# Reading an antibody interface on a bacterial HEAT repeat protein

The starting design is an antibody Fv modelled against a largely helical surface of a bacterial HEAT repeat domain-containing protein. Every structure is a prediction, and every verdict on binding is computed from those structures rather than measured.

Target sequence: MPFLFGKKKPVSENETFVALMQLARRDPDFREQISAILSMDDFHRKSALNSITDNMRMQNAPKDLVRAMESLADDAVAERALELIKNAK

Starting design: VH: QVQLVQSGSELKKPGASVKVSCKASGYTFTSAAINWVRQAPGQGLEWMGWINTNTGKPTYAQGFTGRFVFSLDTSVSTAYLQISSLKAEDTAVYYCARIPEPSPTRLLPTHGMDVWGQGTTVTVSS VL: DIQMTQSPSTLSASVGDRVTITCRASQSIHIFVAWYQQKPGKAPKLLIYKASTLQSGVPSRFSGSGSGTEFTLTISSLQPDDFATYYCQQLLGVPLTFGQGTKLEIK

Co-folded model of the target and the binder:
């Protein structure tokens, strides 16, 4: 079961979140886009994430990656992600 | 060689239906979403929505969730816009346009609409 | 929805002038804006994306700048072929809204 949606998916979610952060470190376009989203206030960030995940599904993005993006709706996850991206320069 | 070619102009009466086609060539049709854009006479551009060319899933802007239907025939690399129960206010030029943002790792269609169809004028008058 | 407001609505200028068209987003869109040129009876043509990246084949007299909520399109030395209507479009979130347009007319 996914950690974010119930009991125990910490390894899968951790692996997907780590992959997301590694992508942000090596892909300037991804980093630029995700940093912009994570810098929004909570209401607008959540609204933008809904639009982004719809676009990712339109481009046949991997389901695990879509779930990782959806996890950024959680305020604590979003704050941690932005911190990691800013420090990875 | 990359192009989108639309079907010809249509003259219709209120209450009729119209189906506009948008045929892609010169690129892999399923590598980009097809957008539909409306421009009423003397007015600006209005984004109507887009369709995922891999899944056929449409996304409509508010105001286009009723009488407007996006569809595909991938066997002929063609997208369609169907408008039912036509009203005079549907009189406009309708454009198709692609967004070349096909990568699962690109979150947003940030490269814009780089290829447009020539437009199809739909005129609705009694 | 994210609103895009262009100014001015109409701009009169002479060949050789430097012109600037402004687009304002109702919320931060970082650099996720595109600019289009449209001539009467023709489809729009992409000029600039990601605020400042020039589309292939577009003359270098066109440039874009800005981030956040304020964006500009600049034509450094206006040519006869540049008299057209210009649109910005935000690409951050659905719906992918356009500005209302700026008509650039010969003075």
């Amino acid at each position: 079961m996914p950690f974010l949606f119930g009991k125990k998916k910490p390894v899968s979610e951790n692996e997907t979140f780590v992959a997301l952060m590694q992508l942000a470190r090596r892909d300037p376009d991804f980093r630029e886009q995700i940093s912009a989203i994570l810098s929004m206030d909570d209401f607008h960030r959540k609204s933008a994430l809904n639009s982004i995940t719809d676009n990712m599904r339109m481009q046949n993005a991997p389901k695990d990656l879509v779930r990782a993006m959806e996890s950024l709706a959680d305020d604590a996850v979003a704050e941690r992600a932005l911190e990691l991206i800013k420090n990875a320069k | 060689q990359v192009q989108l070619v639309q079907s010809g102009s249509e003259l219709k009466k209120p209450g009729a239906s119209v189906k506009v086609s948008c045929k892609a060539s010169g690129y892999t049709f399923t590598s980009a979403a097809i957008n539909w854009v409306r421009q009423a006479p003397g007015q600006g551009l209005e984004w109507m929505g887009w369709i995922n060319t891999n899944t056929g899933k449409p996304t409509y802007a508010q105001g286009f969730t009723g009488r407007f239907v996006f569809s595909l025939d991938t066997s002929v690399s063609t997208a369609y816009l169907q408008i039912s129960s036509l009203k005079a206010e549907d009189t406009a030029v309708y454009y198709c346009a692609r967004i070349p943002e096909p990568s699962p790792t690109r979150l947003l269609p940030t490269h814009g609409m780089d290829v447009w169809g020539q437009g199809t004028t739909v005129t609705v008058s009694s | 929805d994210i609103q895009m407001t262009q100014s001015p609505s109409t701009l009169s200028a002479s060949v050789g002038d430097r012109v600037t068209i402004t687009c304002r987003a109702s919320q931060s869109i970082h650099i996720f804006v595109a600019w289009y040129q449209q001539k009467p009876g023709k489809a729009p043509k992409l000029l600039i994306y990601k605020a400042s990246t020039l589309q292939s084949g577009v003359p270098s007299r066109f440039s874009g700048s800005g981030s956040g909520t304020e964006f500009t399109l600049t034509i450094s030395s206006l040519q006869p072929d540049d008299f057209a209507t210009y649109y910005c479009q935000q690409l951050l979130g659905v719906p992918l809204t356009f500005g209302q347009g700026t008509k650039l007319e010969i003075k």

Numbering is sequential along each chain. In CDR-H3, heavy-chain L107 nestles among target F30, Q33, I52, M56 and M69, and the backbones of heavy-chain L107 and L108 hydrogen-bond to target Q33. CDR-H2 lies near target M58. The light chain runs along target D29 to H44, with its K50 forming a salt bridge to target D29. Each round is compared with the parent sequence, the best design so far.

## Round 1: heavy-chain R to L at position 106

Q: What happens when this CDR-H3 residue loses its charge?

A: The substitution is predicted to be deleterious. Heavy-chain R106 only grazes target Q33, yet with leucine the model cannot place the antibody reliably. Contacts do not explain this, though arginine might complement the nearby acidic target residues D27 and D29.

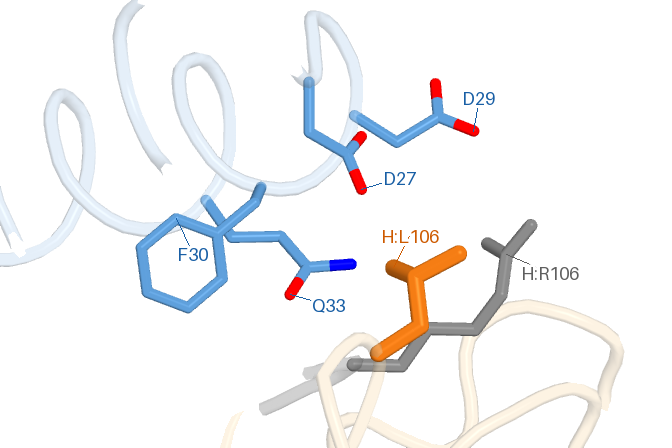
Heavy-chain R to L at position 106 near target D27, D29, F30 and Q33, with the old side chain gray, the new one orange and the target blue. Dashes in these pictures mark polar contacts in a single prediction; the text follows the consensus of the predictions, so the two can differ.

## Round 2: heavy-chain L to A at position 108, light-chain F to L at position 32

Q: How do two smaller hydrophobic side chains fare?

A: The predicted effect is negative, and the binding geometry becomes uncertain. Both original residues pack against target Q33, and heavy-chain L108 also reaches target I52. Lost packing is a plausible cause, at either position.

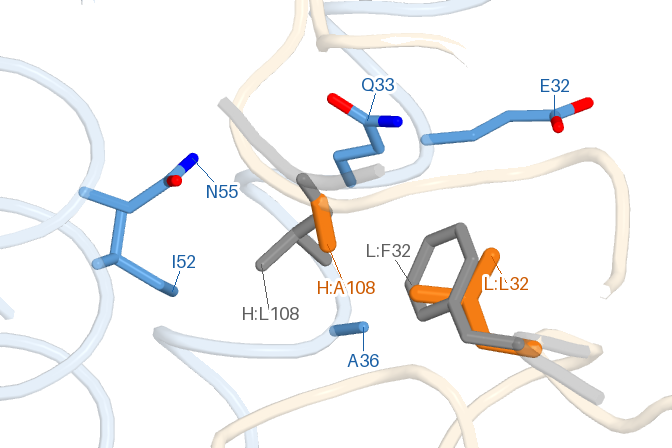
Heavy-chain L to A at position 108 and light-chain F to L at position 32, with target E32, Q33, A36 and I52.

## Round 3: heavy-chain T to I at position 105 and L to Q at position 107

Q: What if polar and hydrophobic character trade places in CDR-H3?

A: The pair is predicted to be harmful, leaving no dependable pose. Heavy-chain T105 merely brushes the target, whereas L107 fills a hydrophobic pocket. A polar amide probably suits that pocket poorly, although the substitutions are not separated.

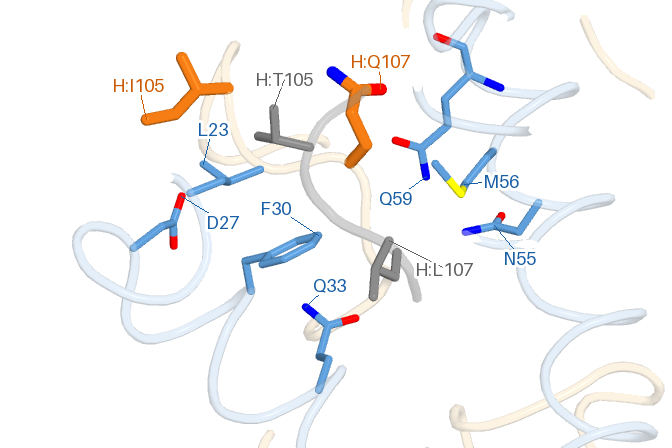
Heavy-chain T to I at position 105 and L to Q at position 107, overlaid on the parent pose near target L23, F30, Q33 and M56.

## Round 4: heavy-chain T to V at position 55 and P to L at position 102

Q: What do aliphatic replacements in CDR-H2 and CDR-H3 do?

A: They are predicted to be beneficial, and both enter the parent sequence. The old residues hardly meet the target. Now heavy-chain V55 packs against target M58, while heavy-chain L102 rests on target N55 and makes a backbone hydrogen bond to target Q59.

The pose shifts, adding a salt bridge from light-chain K50 to target E32 but separating heavy-chain W50 from target N55. The new packing may explain the gain, but neither substitution can claim it alone.

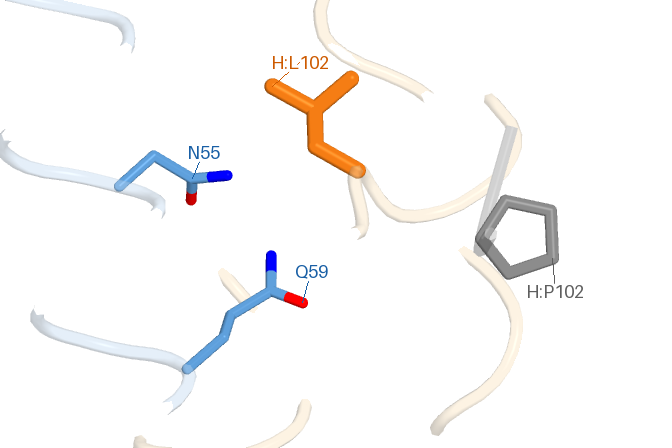
Heavy-chain P to L at position 102 beside target N55 and Q59, with the old binder overlaid on the new pose.

## Round 5: light-chain P to T at position 95

Q: Does replacing a CDR-L3 proline matter?

A: The predicted effect is positive, so threonine is carried forward. Neither residue steadily touches the target. Elsewhere, light-chain Q27 trades its hydrogen bond to target H44 for packing on target M40, and light-chain I31 settles against target E32. The benefit is presumably indirect, perhaps through loop shape.

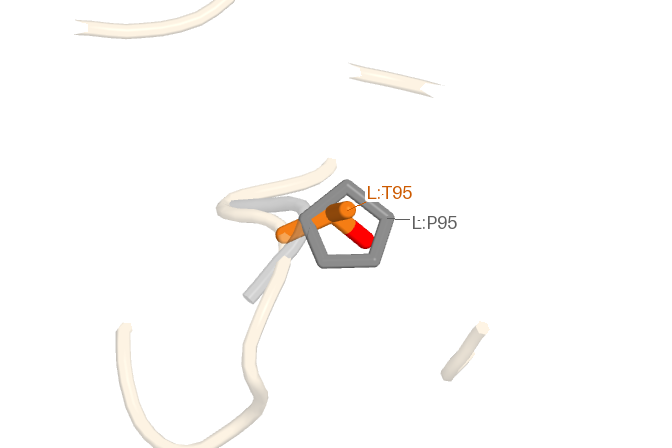
Light-chain P to T at position 95, with no target residue close enough to draw.

## Round 6: light-chain L to F at position 92

Q: How does an aromatic ring fare in CDR-L3?

A: It is predicted to be deleterious. Phenylalanine covers target A36 and M40 just as leucine does, but heavy-chain L108 loses target I37, and light-chain Q27 loses target M40 and D41 while regaining its bond to H44. The ring may displace its neighbours without finding new partners.

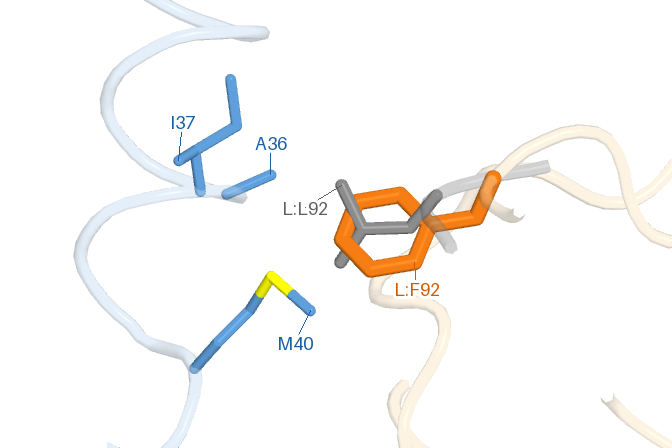
Light-chain L to F at position 92 beside target A36, I37 and M40.

## Round 7: heavy-chain L to S at position 102, light-chain L to F at position 92

Q: And if that ring comes with a serine in CDR-H3?

A: The predicted effect is strongly negative, with no trustworthy placement. Since the phenylalanine alone costs less, the serine probably adds damage by removing heavy-chain L102's packing on target N55.

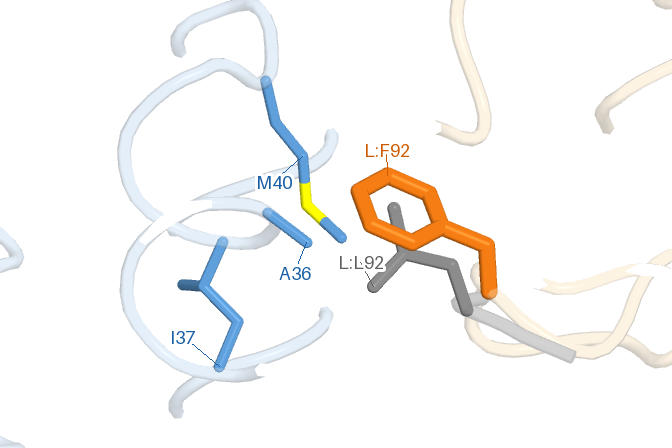
Light-chain L to F at position 92 in this variant, with target A36, I37 and M40.

## Round 8: heavy-chain T to V at position 105 and R to D at position 106

Q: What follows from removing a hydroxyl and reversing a charge?

A: Together they are predicted to be very harmful, and the pose is unresolved. In the parent sequence, heavy-chain T105 packs on target F30 and bonds through its backbone to target Q33. Valine keeps threonine's shape, so suspicion leans toward the aspartate, placed near an acidic stretch of target, but this remains an inference.

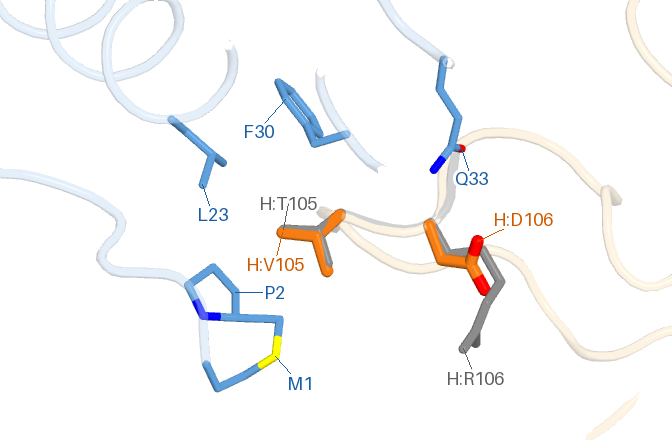
Heavy-chain T to V at position 105 and R to D at position 106, with target L23, F30 and Q33.

## Round 9: heavy-chain L to I at position 102, light-chain K to V at position 50 and L to S at position 92

Q: How does the design respond to changes in three loops?

A: The set is predicted to be strongly deleterious. No reliable complex emerges. Valine cannot make light-chain K50's salt bridges to target D29 and E32, serine offers target A36 and M40 little hydrophobic surface, and isoleucine reshapes the side chain facing target N55. Any could contribute.

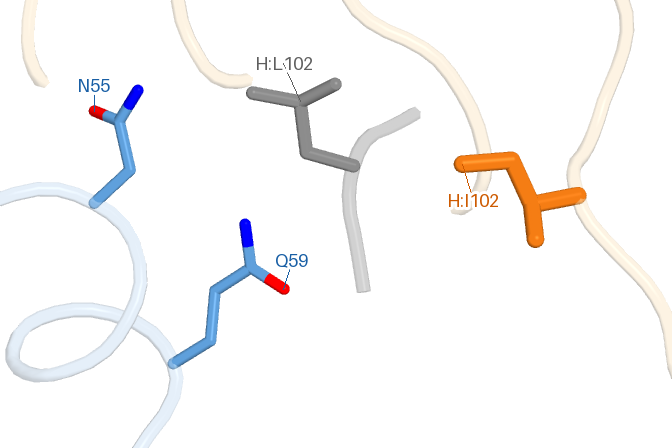
Heavy-chain L to I at position 102, overlaid on the parent pose beside target N55 and Q59.

## Round 10: light-chain S to L at position 28

Q: What does a larger side chain do in CDR-L1?

A: It is predicted to be neutral, and the parent sequence keeps serine. Both residues only skim target S39 and M40, so leucine apparently finds little to bury.

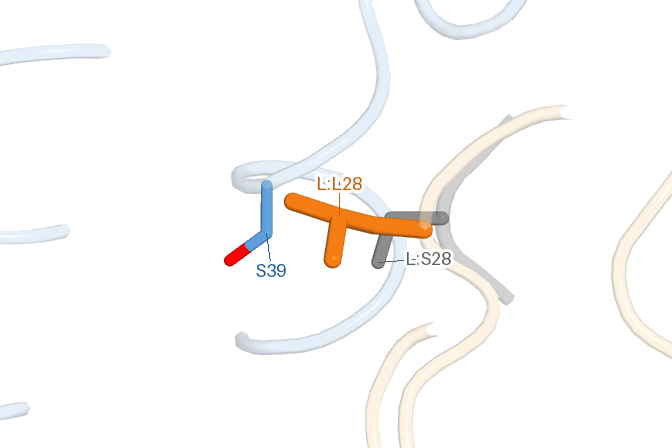
Light-chain S to L at position 28 near target S39.

## Round 11: heavy-chain N to I at position 52, light-chain L to E at position 92

Q: What if CDR-H2 gains a hydrophobic residue and CDR-L3 an acid?

A: The predicted effect is sharply negative, and the model finds no convincing fit. Heavy-chain N52 only lightly touches target M58 and Q59. Glutamate would put a charge against nonpolar target A36 and M40, a likely cost, though it is not tested alone.

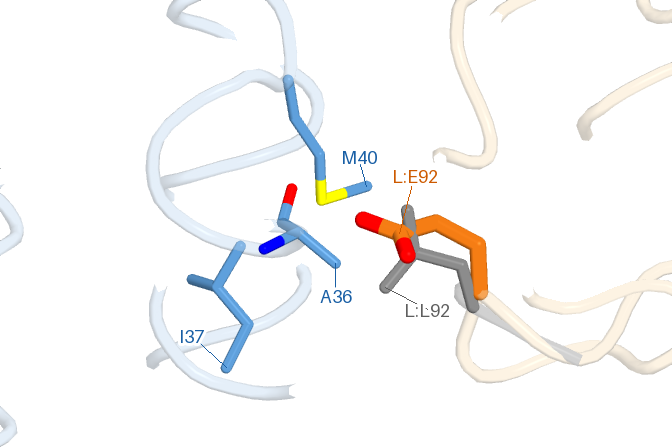
Light-chain L to E at position 92, overlaid on the parent pose beside target A36, I37 and M40.

## Round 12: heavy-chain L to F at position 108

Q: How does an aromatic ring fare in CDR-H3?

A: This substitution is predicted to be helpful and joins the parent sequence. Phenylalanine keeps the packing on target Q33 and I37 but gives up target I52 and the backbone bond to Q33. A broad ring may cover this helix face better, although the contacts alone do not show why it wins.

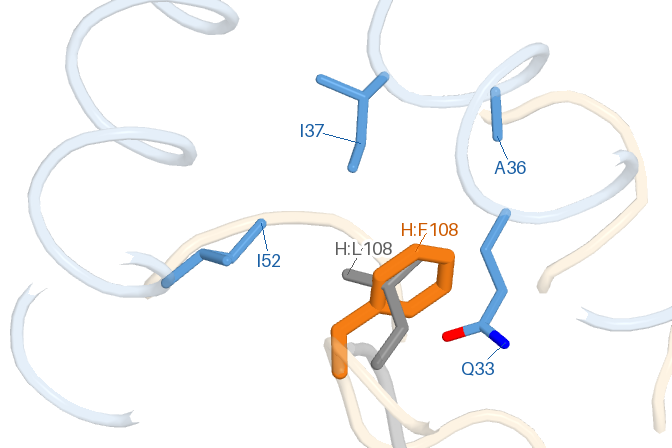
Heavy-chain L to F at position 108 among target Q33, A36, I37 and I52.

## Round 13: heavy-chain S to A at position 103

Q: How much does one hydroxyl matter?

A: Its removal is predicted to be strongly deleterious. Serine and alanine both just brush target Q59, so the contacts leave this unexplained. The hydroxyl might help hold CDR-H3 in shape.

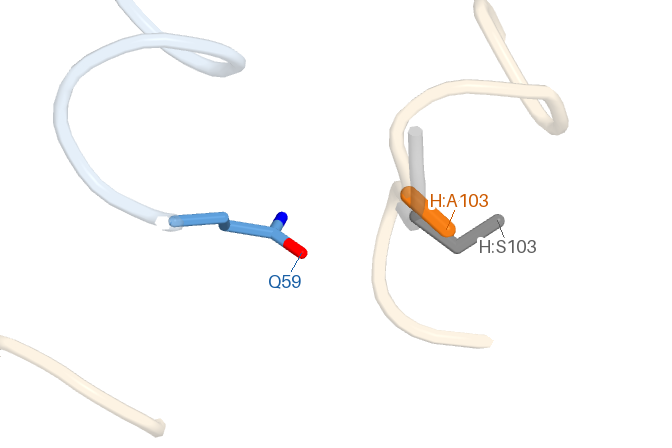
Heavy-chain S to A at position 103 near target Q59.

## Round 14: heavy-chain R to Y at position 106 and L to F at position 107

Q: What about two adjacent aromatics?

A: They are predicted to be highly harmful, and the antibody's position becomes doubtful. The pocket of target F30, I52 and M69 holds heavy-chain L107 and may be too tight for a ring. Losing heavy-chain R106, already costly in round 1, could also be responsible.

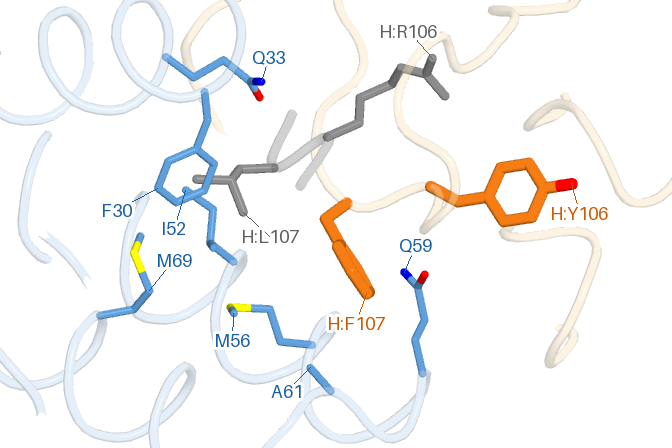
Heavy-chain R to Y at position 106 and L to F at position 107, overlaid on the parent pose near target F30, Q33, I52 and M69.

## Round 15: heavy-chain P to L at position 104, light-chain Q to G at position 27 and V to L at position 33

Q: What comes of altering CDR-H3 and CDR-L1 together?

A: The combination is predicted to be beneficial, and all three are retained. Heavy-chain L104 packs on target A61, as proline does. Glycine gives up light-chain Q27's contacts with target M40, D41 and H44, while neighbouring light-chain S28 gains a hydrogen bond to target S39. Light-chain position 33 has no steady contact either way. The loops may sit more comfortably, but credit cannot be divided.

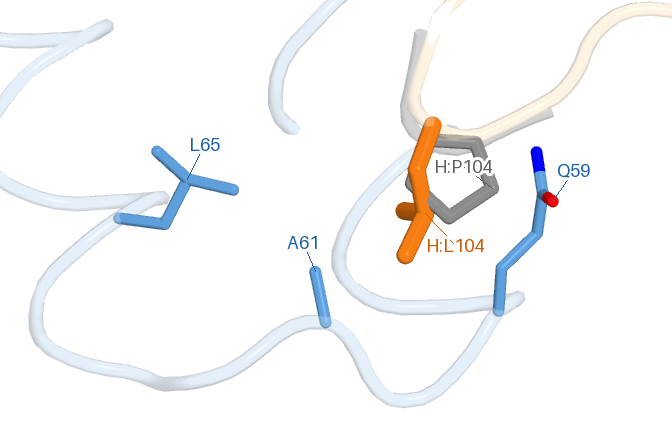
Heavy-chain P to L at position 104 beside target Q59, A61 and L65.

## Round 16: light-chain I to D at position 31

Q: How does an acid fare in CDR-L1?

A: The predicted effect is strongly negative. Isoleucine packs against target E32, whereas aspartate brings a like charge close to it. Repulsion is the probable cause, and the bond from light-chain S28 to target S39 also disappears.

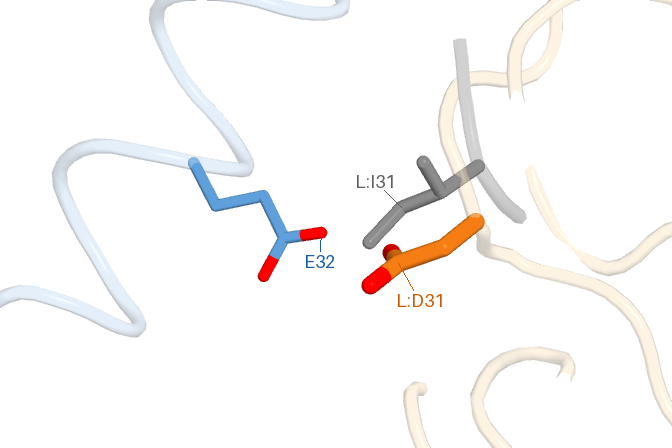
Light-chain I to D at position 31 beside target E32.

## Round 17: heavy-chain L to F at position 102, S to V at position 103 and L to E at position 107

Q: What happens with three substitutions within CDR-H3?

A: They are predicted to be severely deleterious. The antibody adopts a different pose, with heavy-chain F102 leaving target N55 for M56, Q59, A61 and L65. Heavy-chain V103 and E107 make no steady contact. The ring's new packing apparently cannot offset the other changes, including the loss of leucine from the pocket.

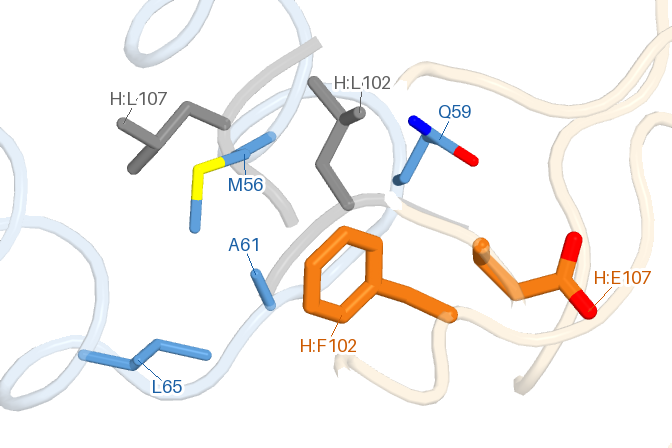
Heavy-chain L to F at position 102 and L to E at position 107 near target M56, Q59, A61 and L65, with the old binder overlaid on the new pose.

## Round 18: heavy-chain L to P at position 104 and R to I at position 106

Q: What if proline returns alongside an isoleucine?

A: The pair is predicted to be very harmful. Heavy-chain P104 no longer packs on target A61, and light-chain S28 loses its bond to target S39. Heavy-chain I106 grazes target Q33 much as arginine does. Either substitution could be at fault, although every variant lacking that arginine fares worse.

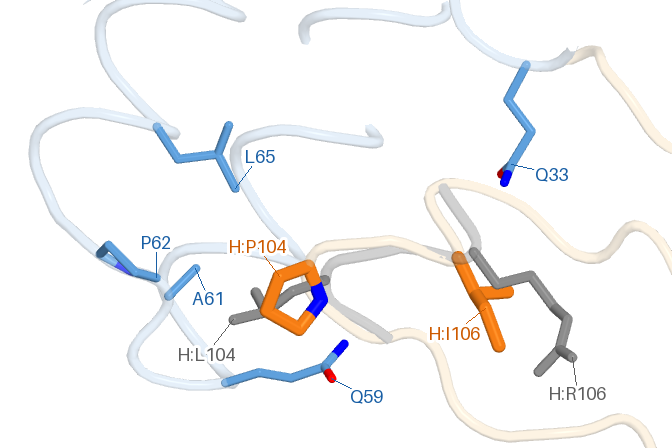
Heavy-chain L to P at position 104 and R to I at position 106, with target Q33, Q59, A61 and L65.

## What this target wants from a binder

The best design is the one from round 15, which combines the substitutions of rounds 4, 5, 12 and 15. Its interface is modelled confidently, and it is predicted to bind far better than the start.

Final design: VH: QVQLVQSGSELKKPGASVKVSCKASGYTFTSAAINWVRQAPGQGLEWMGWINTNVGKPTYAQGFTGRFVFSLDTSVSTAYLQISSLKAEDTAVYYCARIPELSLTRLFPTHGMDVWGQGTTVTVSS VL: DIQMTQSPSTLSASVGDRVTITCRASGSIHIFLAWYQQKPGKAPKLLIYKASTLQSGVPSRFSGSGSGTEFTLTISSLQPDDFATYYCQQLLGVTLTFGQGTKLEIK

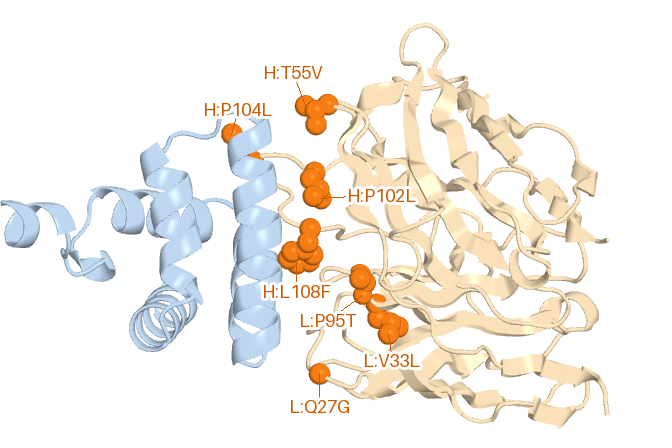
The whole final complex, with the target pale blue, the binder pale orange and side chains that differ from the start as orange spheres.

On the heavy chain, the predictions favor L107 in the pocket of target F30, I52 and M69, an aromatic F108 over target Q33 and I37, and backbone hydrogen bonds from T105 and L107 to target Q33. Aliphatic heavy-chain V55, L102 and L104 cover target M58, N55 and A61, respectively.

On the light chain, they favor L92 against target A36 and M40, hydrophobic I31 and F32 beside target E32, a positive K50 to pair with that glutamate, and threonine over proline at position 95.

They argue against an acid at light-chain position 31, a ring at light-chain position 92 and, on evidence from combined substitutions only, polar or aromatic residues at heavy-chain position 107. They also favor keeping heavy-chain S103 and R106, even though both make only faint contact with the target.